Engineer: A phenylalanine lies among methionines and polar side chains on the helical site we want to bind, in an HPt domain-containing protein from Vibrio.

The target sequence: MADLQYFQPARVADMVGEENVGEMLSGYLTSLGESLSQLQLYWQEGDVQHVRMTSHRMKSSARFIGADELAEVLQKIETDSLNEANNICAQTTQLSVVEQWCHELTREINHYLDSAS

The starting minibinder, 66 residues long: MEEKRERKERIKRALIRFIEEQISDEETKKELRKAVESFFRNIDDPDDPESRRKLLRLLKAILSAQ

Structure prediction before any mutation:
């Protein structure tokens, strides 16, 4: 249990107060689920431009709640998508990494919300 | 104290950056920027519970505008 910080509720509390962190995180989870679905669809379509745009947006919101590891994975996708020689949508490796982080992050946020209630 | 003013400015800048990066529709972006500017203009203490609830509602609106 060395890594306790999939996200940083203290960063959220600094903005909206501890009493409002749960509601903010719940809103983030809804947005995250929708964004992941969009990313998966664009990846299947080979739409590299929209993969880049969606990854950029997901990265920004992840940083907002202190999910810096997910943000780093999304940053790499965004960077790699700028070079067509990488053909990132031809492989699902990077998408699977994002999916795994999103699933773990969702689980950890829900655990936090259950413990705080 | 300059700490409250600096904190307000830091949060405001973070929200403006978020809007610029998240929202592609120019009219929506403009409206949300105005809402953020108005919010921070109209509060004295960012730690006041009423101010925190208003900021929470603003953040939820920004996230929903995706």
């Amino acid at each position: 249990m060395a890594d306790l910080q999939y996200f940083q509720p203290a960063r959220v509390a600094d903005m909206v107060g501890e009493e409002n962190v749960g509601e903010m995180l719940s809103g983030y989870l809804t947005s995250l689920g929708e964004s992941l679905s969009q990313l998966q669809l664009y990846w299947q379509e080979g739409d590299v431009q929209h993969v880049r745009m969606t990854s950029h947006r997901m990265k920004s919101s992840a940083r907002f709640i202190g999910a810096d590891e997910l943000a780093e994975v999304l940053q790499k996708i965004e960077t790699d998508s700028l070079n067509e020689a990488n053909n990132i949508c031809a492989q699902t490796t990077q998408l699977s990494v994002v999916e795994q982080w999103c699933h773990e992050l969702t689980r950890e946020i829900n655990h936090y919300l259950d413990s705080a209630s | 104290m300059e700490e409250k003013r600096e904190r307000k400015e830091r949060i405001k800048r973070a929200l403006i950056r978020f809007i610029e990066e998240q929202i592609s529709d120019e009219e929506t972006k403009k409206e949300l920027r105005k809402a953020v500017e108005s919010f921070f203009r109209n509060i004295d203490d960012p730690d006041d519970p009423e101010s925190r609830r208003k900021l929470l509602r603003l953040l939820k609106a920004i996230l929903s505008a995706q």

Analyst: That is target Phe64, and the binder faces the site with its first and third helices. The structures and outcomes here are all computed, with nothing measured at the bench.

Engineer: Binder Gln22, in the first helix, hydrogen-bonds to the backbone of target Arg57. What's the likely effect of Q22E?

Analyst: A large predicted gain in binding, making this mutant the incumbent. Glu22 hydrogen-bonds to target His56 and Ser60 and rests against them and Arg57, while binder Gln66 gains a hydrogen bond to target Ser31. A carboxylate plausibly suits this patch of donors.

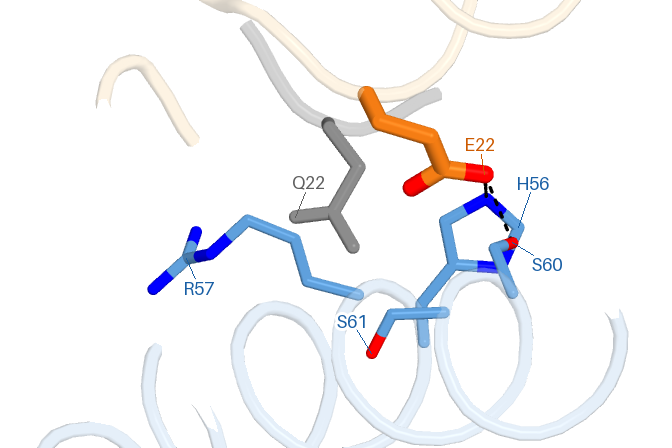
Q22E beside target His56, Arg57 and Ser60, with the old side chain gray, the new one orange and target residues blue. Each close-up shows one of several predicted models, with close polar atoms joined by dashes; the discussion ignores those that don't recur across predictions.

Engineer: Binder Arg52, in the third helix, lies against target Val16 and Gly17 and forms a salt bridge with Glu19. Consider R52Q. Does it raise, lower or preserve binding?

Analyst: It lowers predicted binding sharply, so Arg52 stays. No reliable bound arrangement emerges. Glutamine gives up the charge, but there are no contacts to show whether that is the cause.

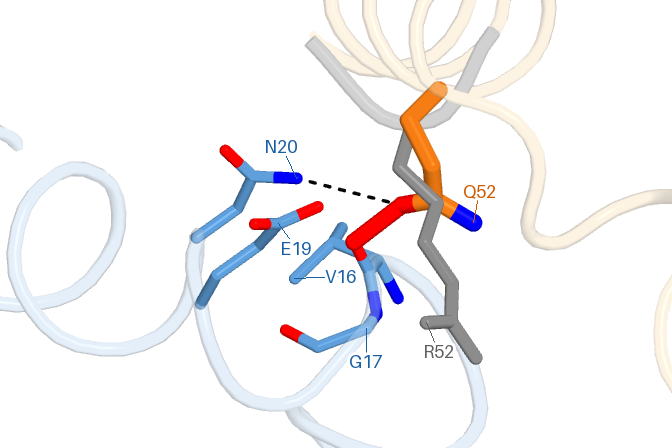
R52Q near target Val16, Gly17 and Glu19.

Engineer: Next door, binder Arg53 hydrogen-bonds to target Asn20 and pairs with Glu23. Could you tell me whether R53N tends to improve or spoil binding?

Analyst: It is predicted to spoil it badly, and the swap is dropped. The binder cannot be placed with confidence. Short, neutral asparagine probably cannot replace arginine's reach toward that acidic side chain.

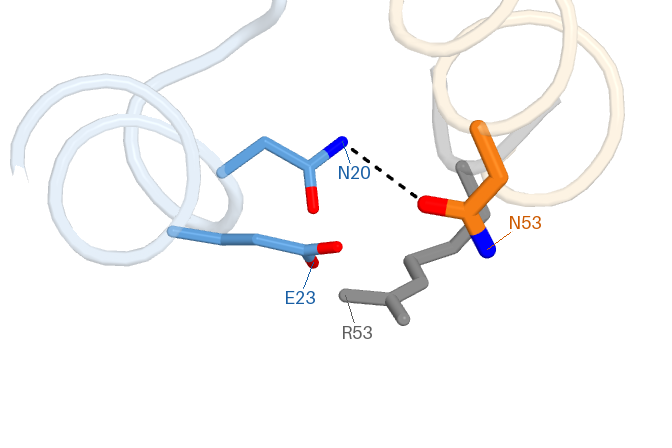
R53N near target Asn20 and Glu23.

Engineer: Back to binder Glu22, which contacts target His56, Arg57 and Ser60. Would one anticipate E22T to bind less well than the incumbent?

Analyst: No, much better binding is expected, and Thr22 is carried forward. It simply rests against target Arg57. Binder Glu21 now hydrogen-bonds to target Ser60, and binder Gln66 to target Ser61. Binder Leu59 trades target Met15 for Phe64, while binder Leu15 and Phe18 lose their packing against target Phe64 and Ser60, respectively. The smaller residue may let the whole interface settle differently.

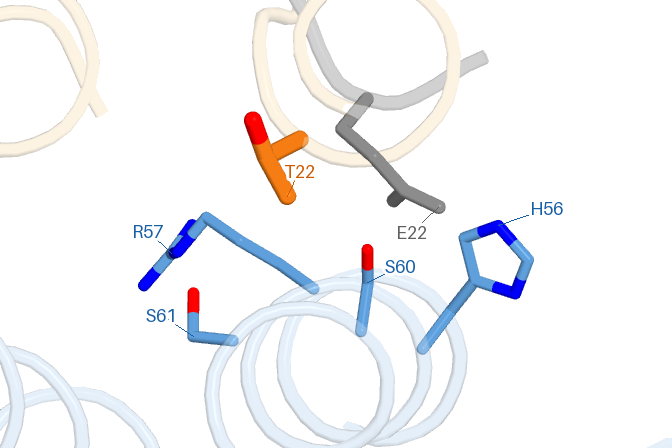
E22T beside target His56, Arg57, Ser60 and Ser61.

Engineer: Binder Ile11, in the first helix, leans on target Met15. What's the likely effect of I11K?

Analyst: A predicted gain, so this becomes the incumbent. Lys11 keeps that packing and hydrogen-bonds to the backbone of target Asp14 and Met15, although binder Leu55 slips off target Val16. Lysine's carbon chain seems to stand in for isoleucine while its amine reaches the carbonyls.

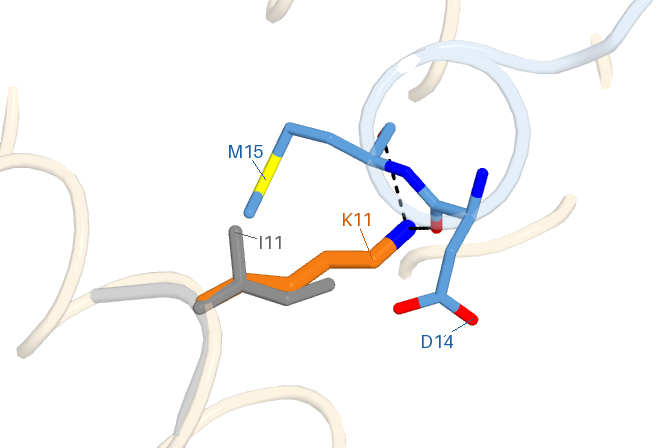
I11K beside target Asp14 and Met15.

Engineer: Binder Leu56, in the third helix, nestles among target Asn20, Glu23 and Met24. Does L56F raise, lower or preserve binding?

Analyst: It lowers it greatly in the prediction, so leucine remains. The ring keeps those neighbors and adds target Val16, but binder Lys60 stops packing against target Glu23, and binder Arg7 lets go of target Asp14. The extra bulk may shift how the binder sits.

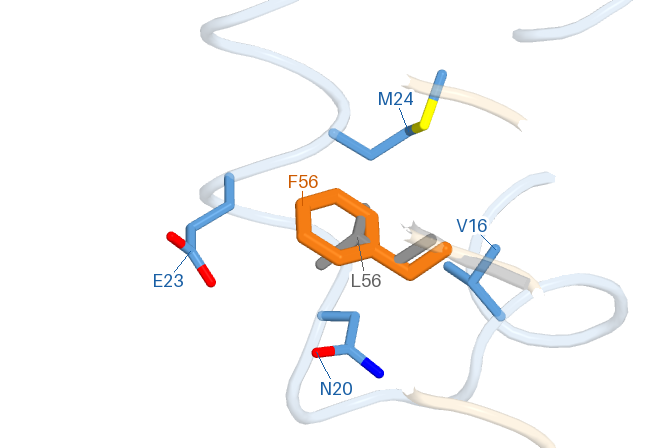
L56F among target Val16, Asn20, Glu23 and Met24.

Engineer: Binder Leu55, on the same helix, only grazes target Met15. Does L55K tend to improve or spoil binding?

Analyst: It spoils modelled binding severely and is set aside. Lys55 lies against target Met15 and hydrogen-bonds to its backbone, while binder Lys11 loses its own bond there and binder Arg7 leaves target Asp14. The lysines may be competing for the same carbonyl, crowding like charges together.

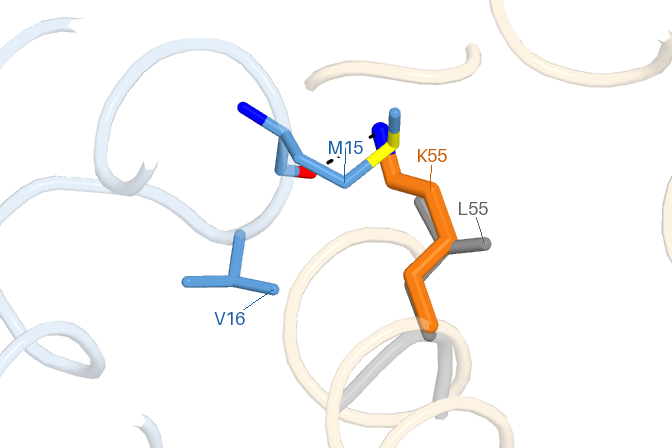
L55K beside target Met15 and Val16.

Engineer: Binder Leu15, in the first helix, now just brushes target Met15. Would one anticipate weaker binding from L15V?

Analyst: No, comparable binding is predicted, and the incumbent stands. Valine makes the same faint contact, so shortening this side chain presumably costs little.

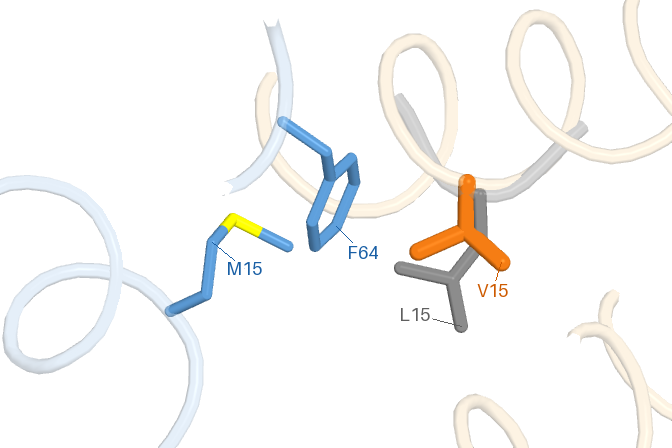
L15V near target Met15 and Phe64.

Engineer: Binder Arg52 still touches target Val16 and Gly17 and pairs with Glu19. What's the likely effect of R52N?

Analyst: Likely no real change in computed binding, and Arg52 is kept. Asn52 sits against target Val16 and hydrogen-bonds to Glu19, so the positive charge appears dispensable. The contacts don't explain why the similar glutamine fares so much worse.

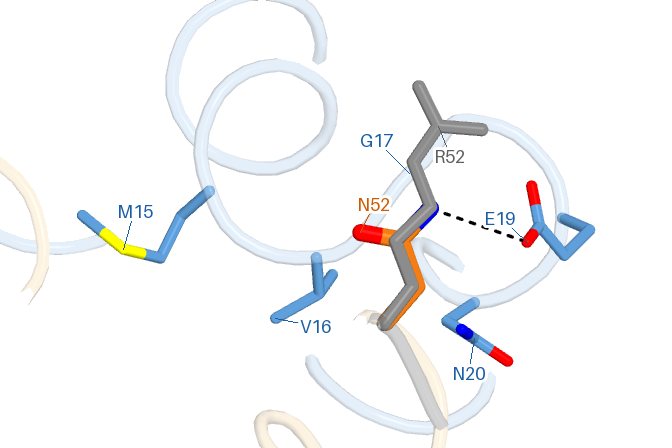
R52N beside target Val16, Gly17 and Glu19.

Engineer: Binder Lys11 holds the backbone of target Asp14 and Met15 and lies along that methionine. Consider K11R. Does it raise, lower or preserve binding?

Analyst: It lowers predicted binding steeply, so lysine stays. Arg11 still touches target Met15, but the backbone hydrogen bonds vanish, as do binder Arg7's links to target Asp14. The charge is unchanged, which suggests that a compact amine fits where a broad guanidinium does not.

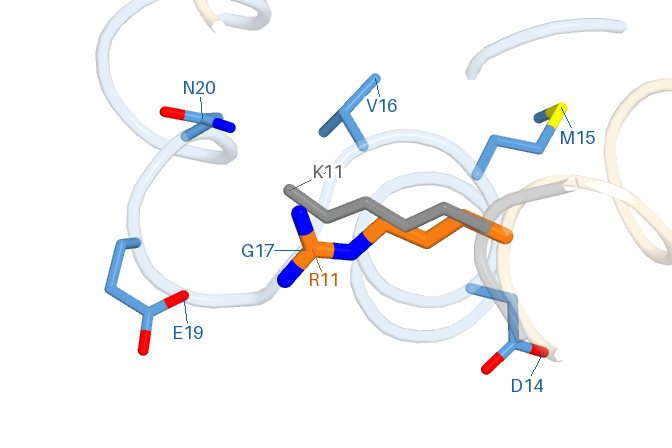
K11R near target Asp14, Met15 and Val16, with the old binder laid onto the new pose.

Engineer: Binder Arg7 itself, early in the first helix, forms a salt bridge with target Asp14 and hydrogen-bonds to its backbone. Can you say whether R7T improves or spoils binding?

Analyst: It seems to do neither in the prediction, leaving the incumbent in place. Thr7 has no lasting contact with the target. Arginine's links may be worth little because water competes for them, so their loss alone probably doesn't explain the other mutants' setbacks.

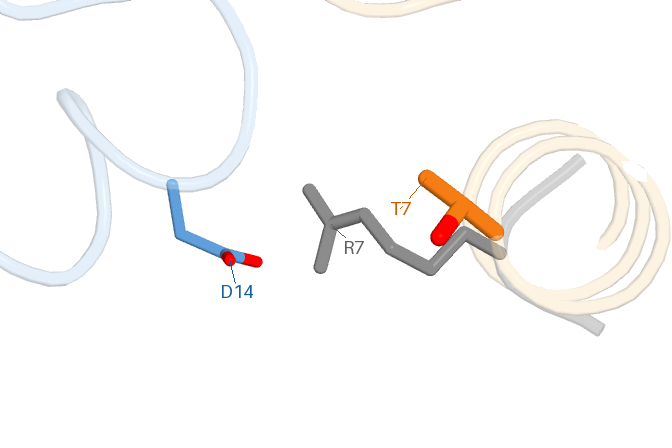
R7T near target Asp14.

Engineer: Binder Phe18, in the first helix, rests on target Ser61 and Phe64. Would one anticipate F18L to bind less well?

Analyst: No, similar binding is expected, and Phe18 is retained. Leucine still meets target Phe64, though not Ser61, and binder Arg7 disengages from target Asp14. An aromatic ring appears unnecessary here.

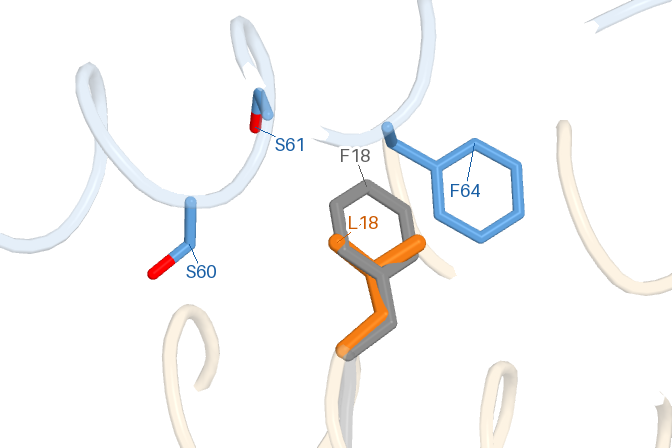
F18L beside target Ser60, Ser61 and Phe64.

Engineer: What's the likely effect of F18W, enlarging the binder ring that touches target Ser61 and Phe64?

Analyst: Little predicted change, so the incumbent holds. Trp18 spreads across target Met24, Ser60, Ser61 and Phe64 and hydrogen-bonds to Ser61. Binder Leu15 regains target Phe64, and binder Leu55 and Leu59 reach target Val16. Why the added contact brings no clear benefit is not evident.

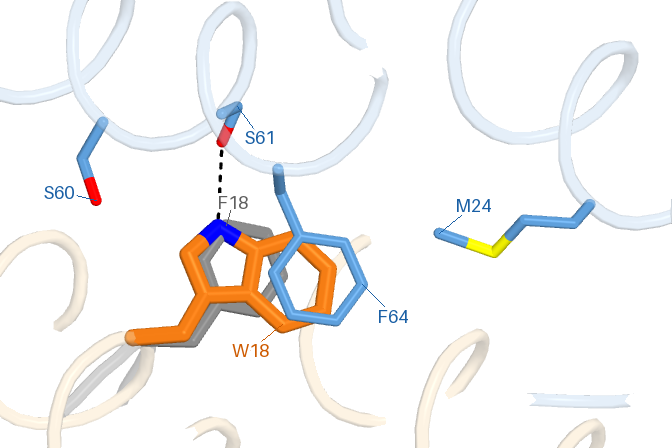
F18W among target Met24, Ser60, Ser61 and Phe64.

Engineer: Consider F18E, putting an acid where that ring meets target Ser61 and Phe64. Does it raise, lower or preserve binding?

Analyst: It preserves modelled binding, without displacing the incumbent. Glu18 hydrogen-bonds to target Ser60 and Ser61 and still lies against Phe64, while binder Glu21 moves from target Ser60 to His56. Polar bonds may compensate for the missing ring.

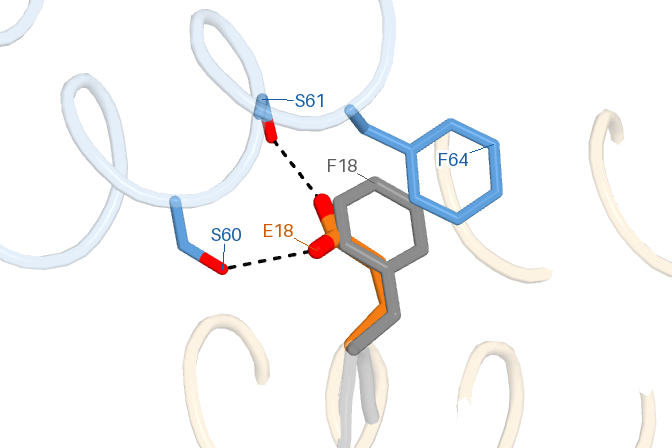
F18E beside target Ser60, Ser61 and Phe64.

Engineer: Binder Leu63, late in the third helix, covers target Met24 and Gly27. Does L63H tend to improve or spoil binding?

Analyst: It is predicted to spoil it markedly and is not kept. His63 leaves both residues and only skims target Ser31, while binder Arg7 loses its backbone bond to target Asp14. Glycine likely leaves a shallow hollow that suits leucine better than a polar ring.

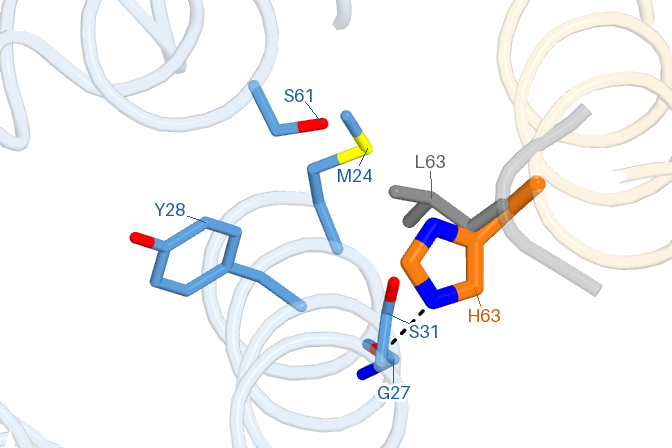
L63H near target Met24, Gly27 and Ser31.

Engineer: Would one anticipate weaker binding from L63A, trimming that same leucine over target Met24 and Gly27?

Analyst: Yes, weaker binding is predicted, though the drop is smaller than with histidine, and Leu63 stays. Alanine also loses the packing and hardly reaches target Ser31. Hydrogen bonds from binder Gln66 to target Ser31 and from binder Arg7 to target Asp14 disappear. Alanine is probably too small to fill the hollow.

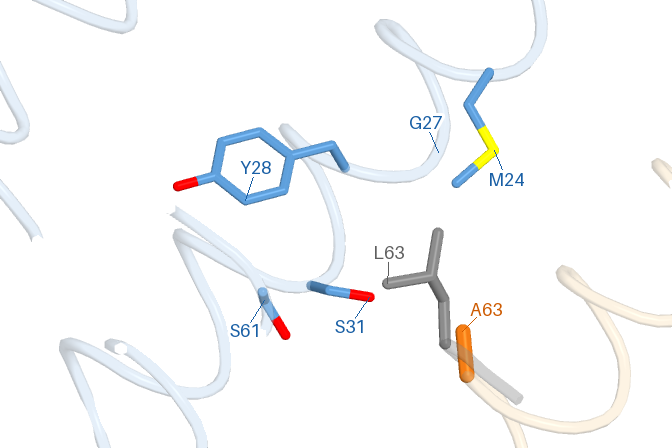
L63A near target Met24, Gly27 and Ser31.

Engineer: Binder Gln66, in the terminal loop, hydrogen-bonds to target Ser31 and Ser61 and leans on Arg57. What's the likely effect of Q66R?

Analyst: A predicted loss, so glutamine remains. Arg66 finds no stable partner, although binder Phe18 picks up target Ser60. Arginine may be too long to bridge the serines, and target Arg57 may repel it.

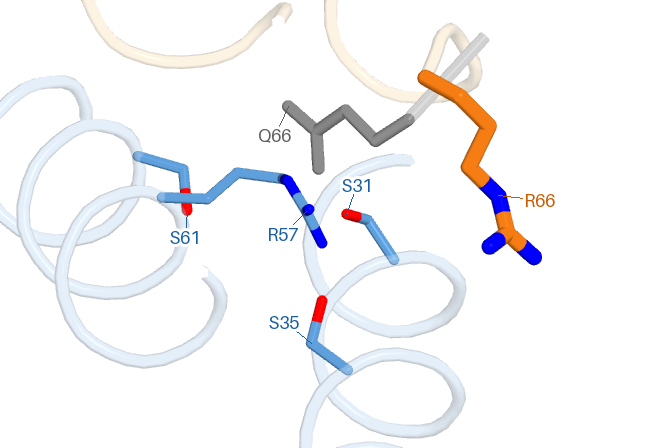
Q66R near target Ser31, Arg57 and Ser61.

Engineer: Binder Arg33, in the second helix, has no persistent contact with the target. Does R33K raise, lower or preserve binding?

Analyst: It preserves predicted binding, and the incumbent is unchanged. Lys33 doesn't engage the target either, which fits a conservative swap away from the interface.

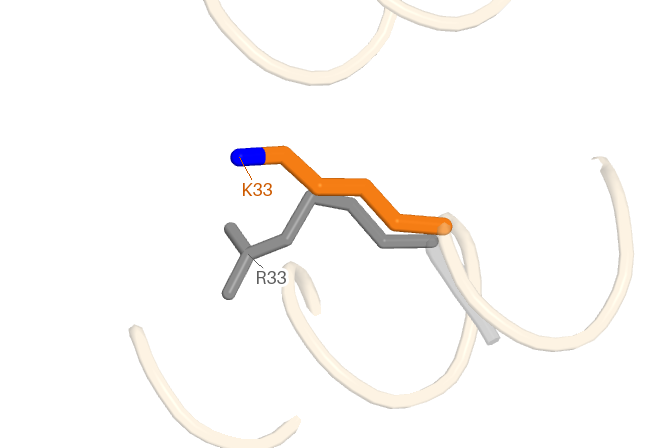
R33K, with no target residue close enough to draw.

Engineer: Which design is best overall?

Analyst: I11K+Q22T, with threonine arriving by way of glutamate. It is predicted to bind far better than the start, and its interface is modelled with confidence.

Its sequence: MEEKRERKERKKRALIRFIEETISDEETKKELRKAVESFFRNIDDPDDPESRRKLLRLLKAILSAQ

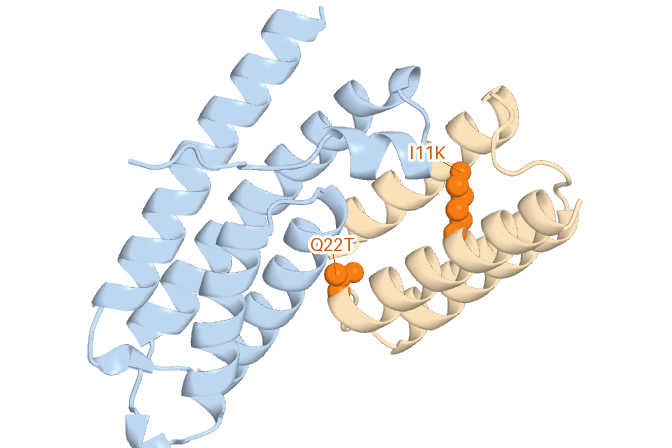
The final complex, with the target pale blue, the binder pale orange and the I11K+Q22T side chains as orange spheres.

Engineer: What does this target want from a binder?

Analyst: On the binder's first helix, the predictions favor lysine at 11, bonding to the backbone of target Asp14 and Met15, and threonine at 22 against target Arg57, with binder Glu21 reaching target Ser60. On the third, they favor Arg53 facing target Asn20 and Glu23, and leucines at 56 and 63 around target Met24. At the tail, they favor Gln66 between target Ser31 and Ser61. Binder Leu59 against target Met24 and Phe64, and binder Lys60 paired with target Glu23, also belong to the interface, though no swap tests them.

Binder positions 7, 15 and 33 tolerate the swaps considered, and 18 accepts quite different side chains, all of which touch target Phe64. Position 52 takes arginine or asparagine but fares poorly with glutamine. The predictions also argue against arginine at 11 or 66, asparagine at 53, lysine at 55, a bulky ring at 56, and a polar ring or tiny side chain at 63.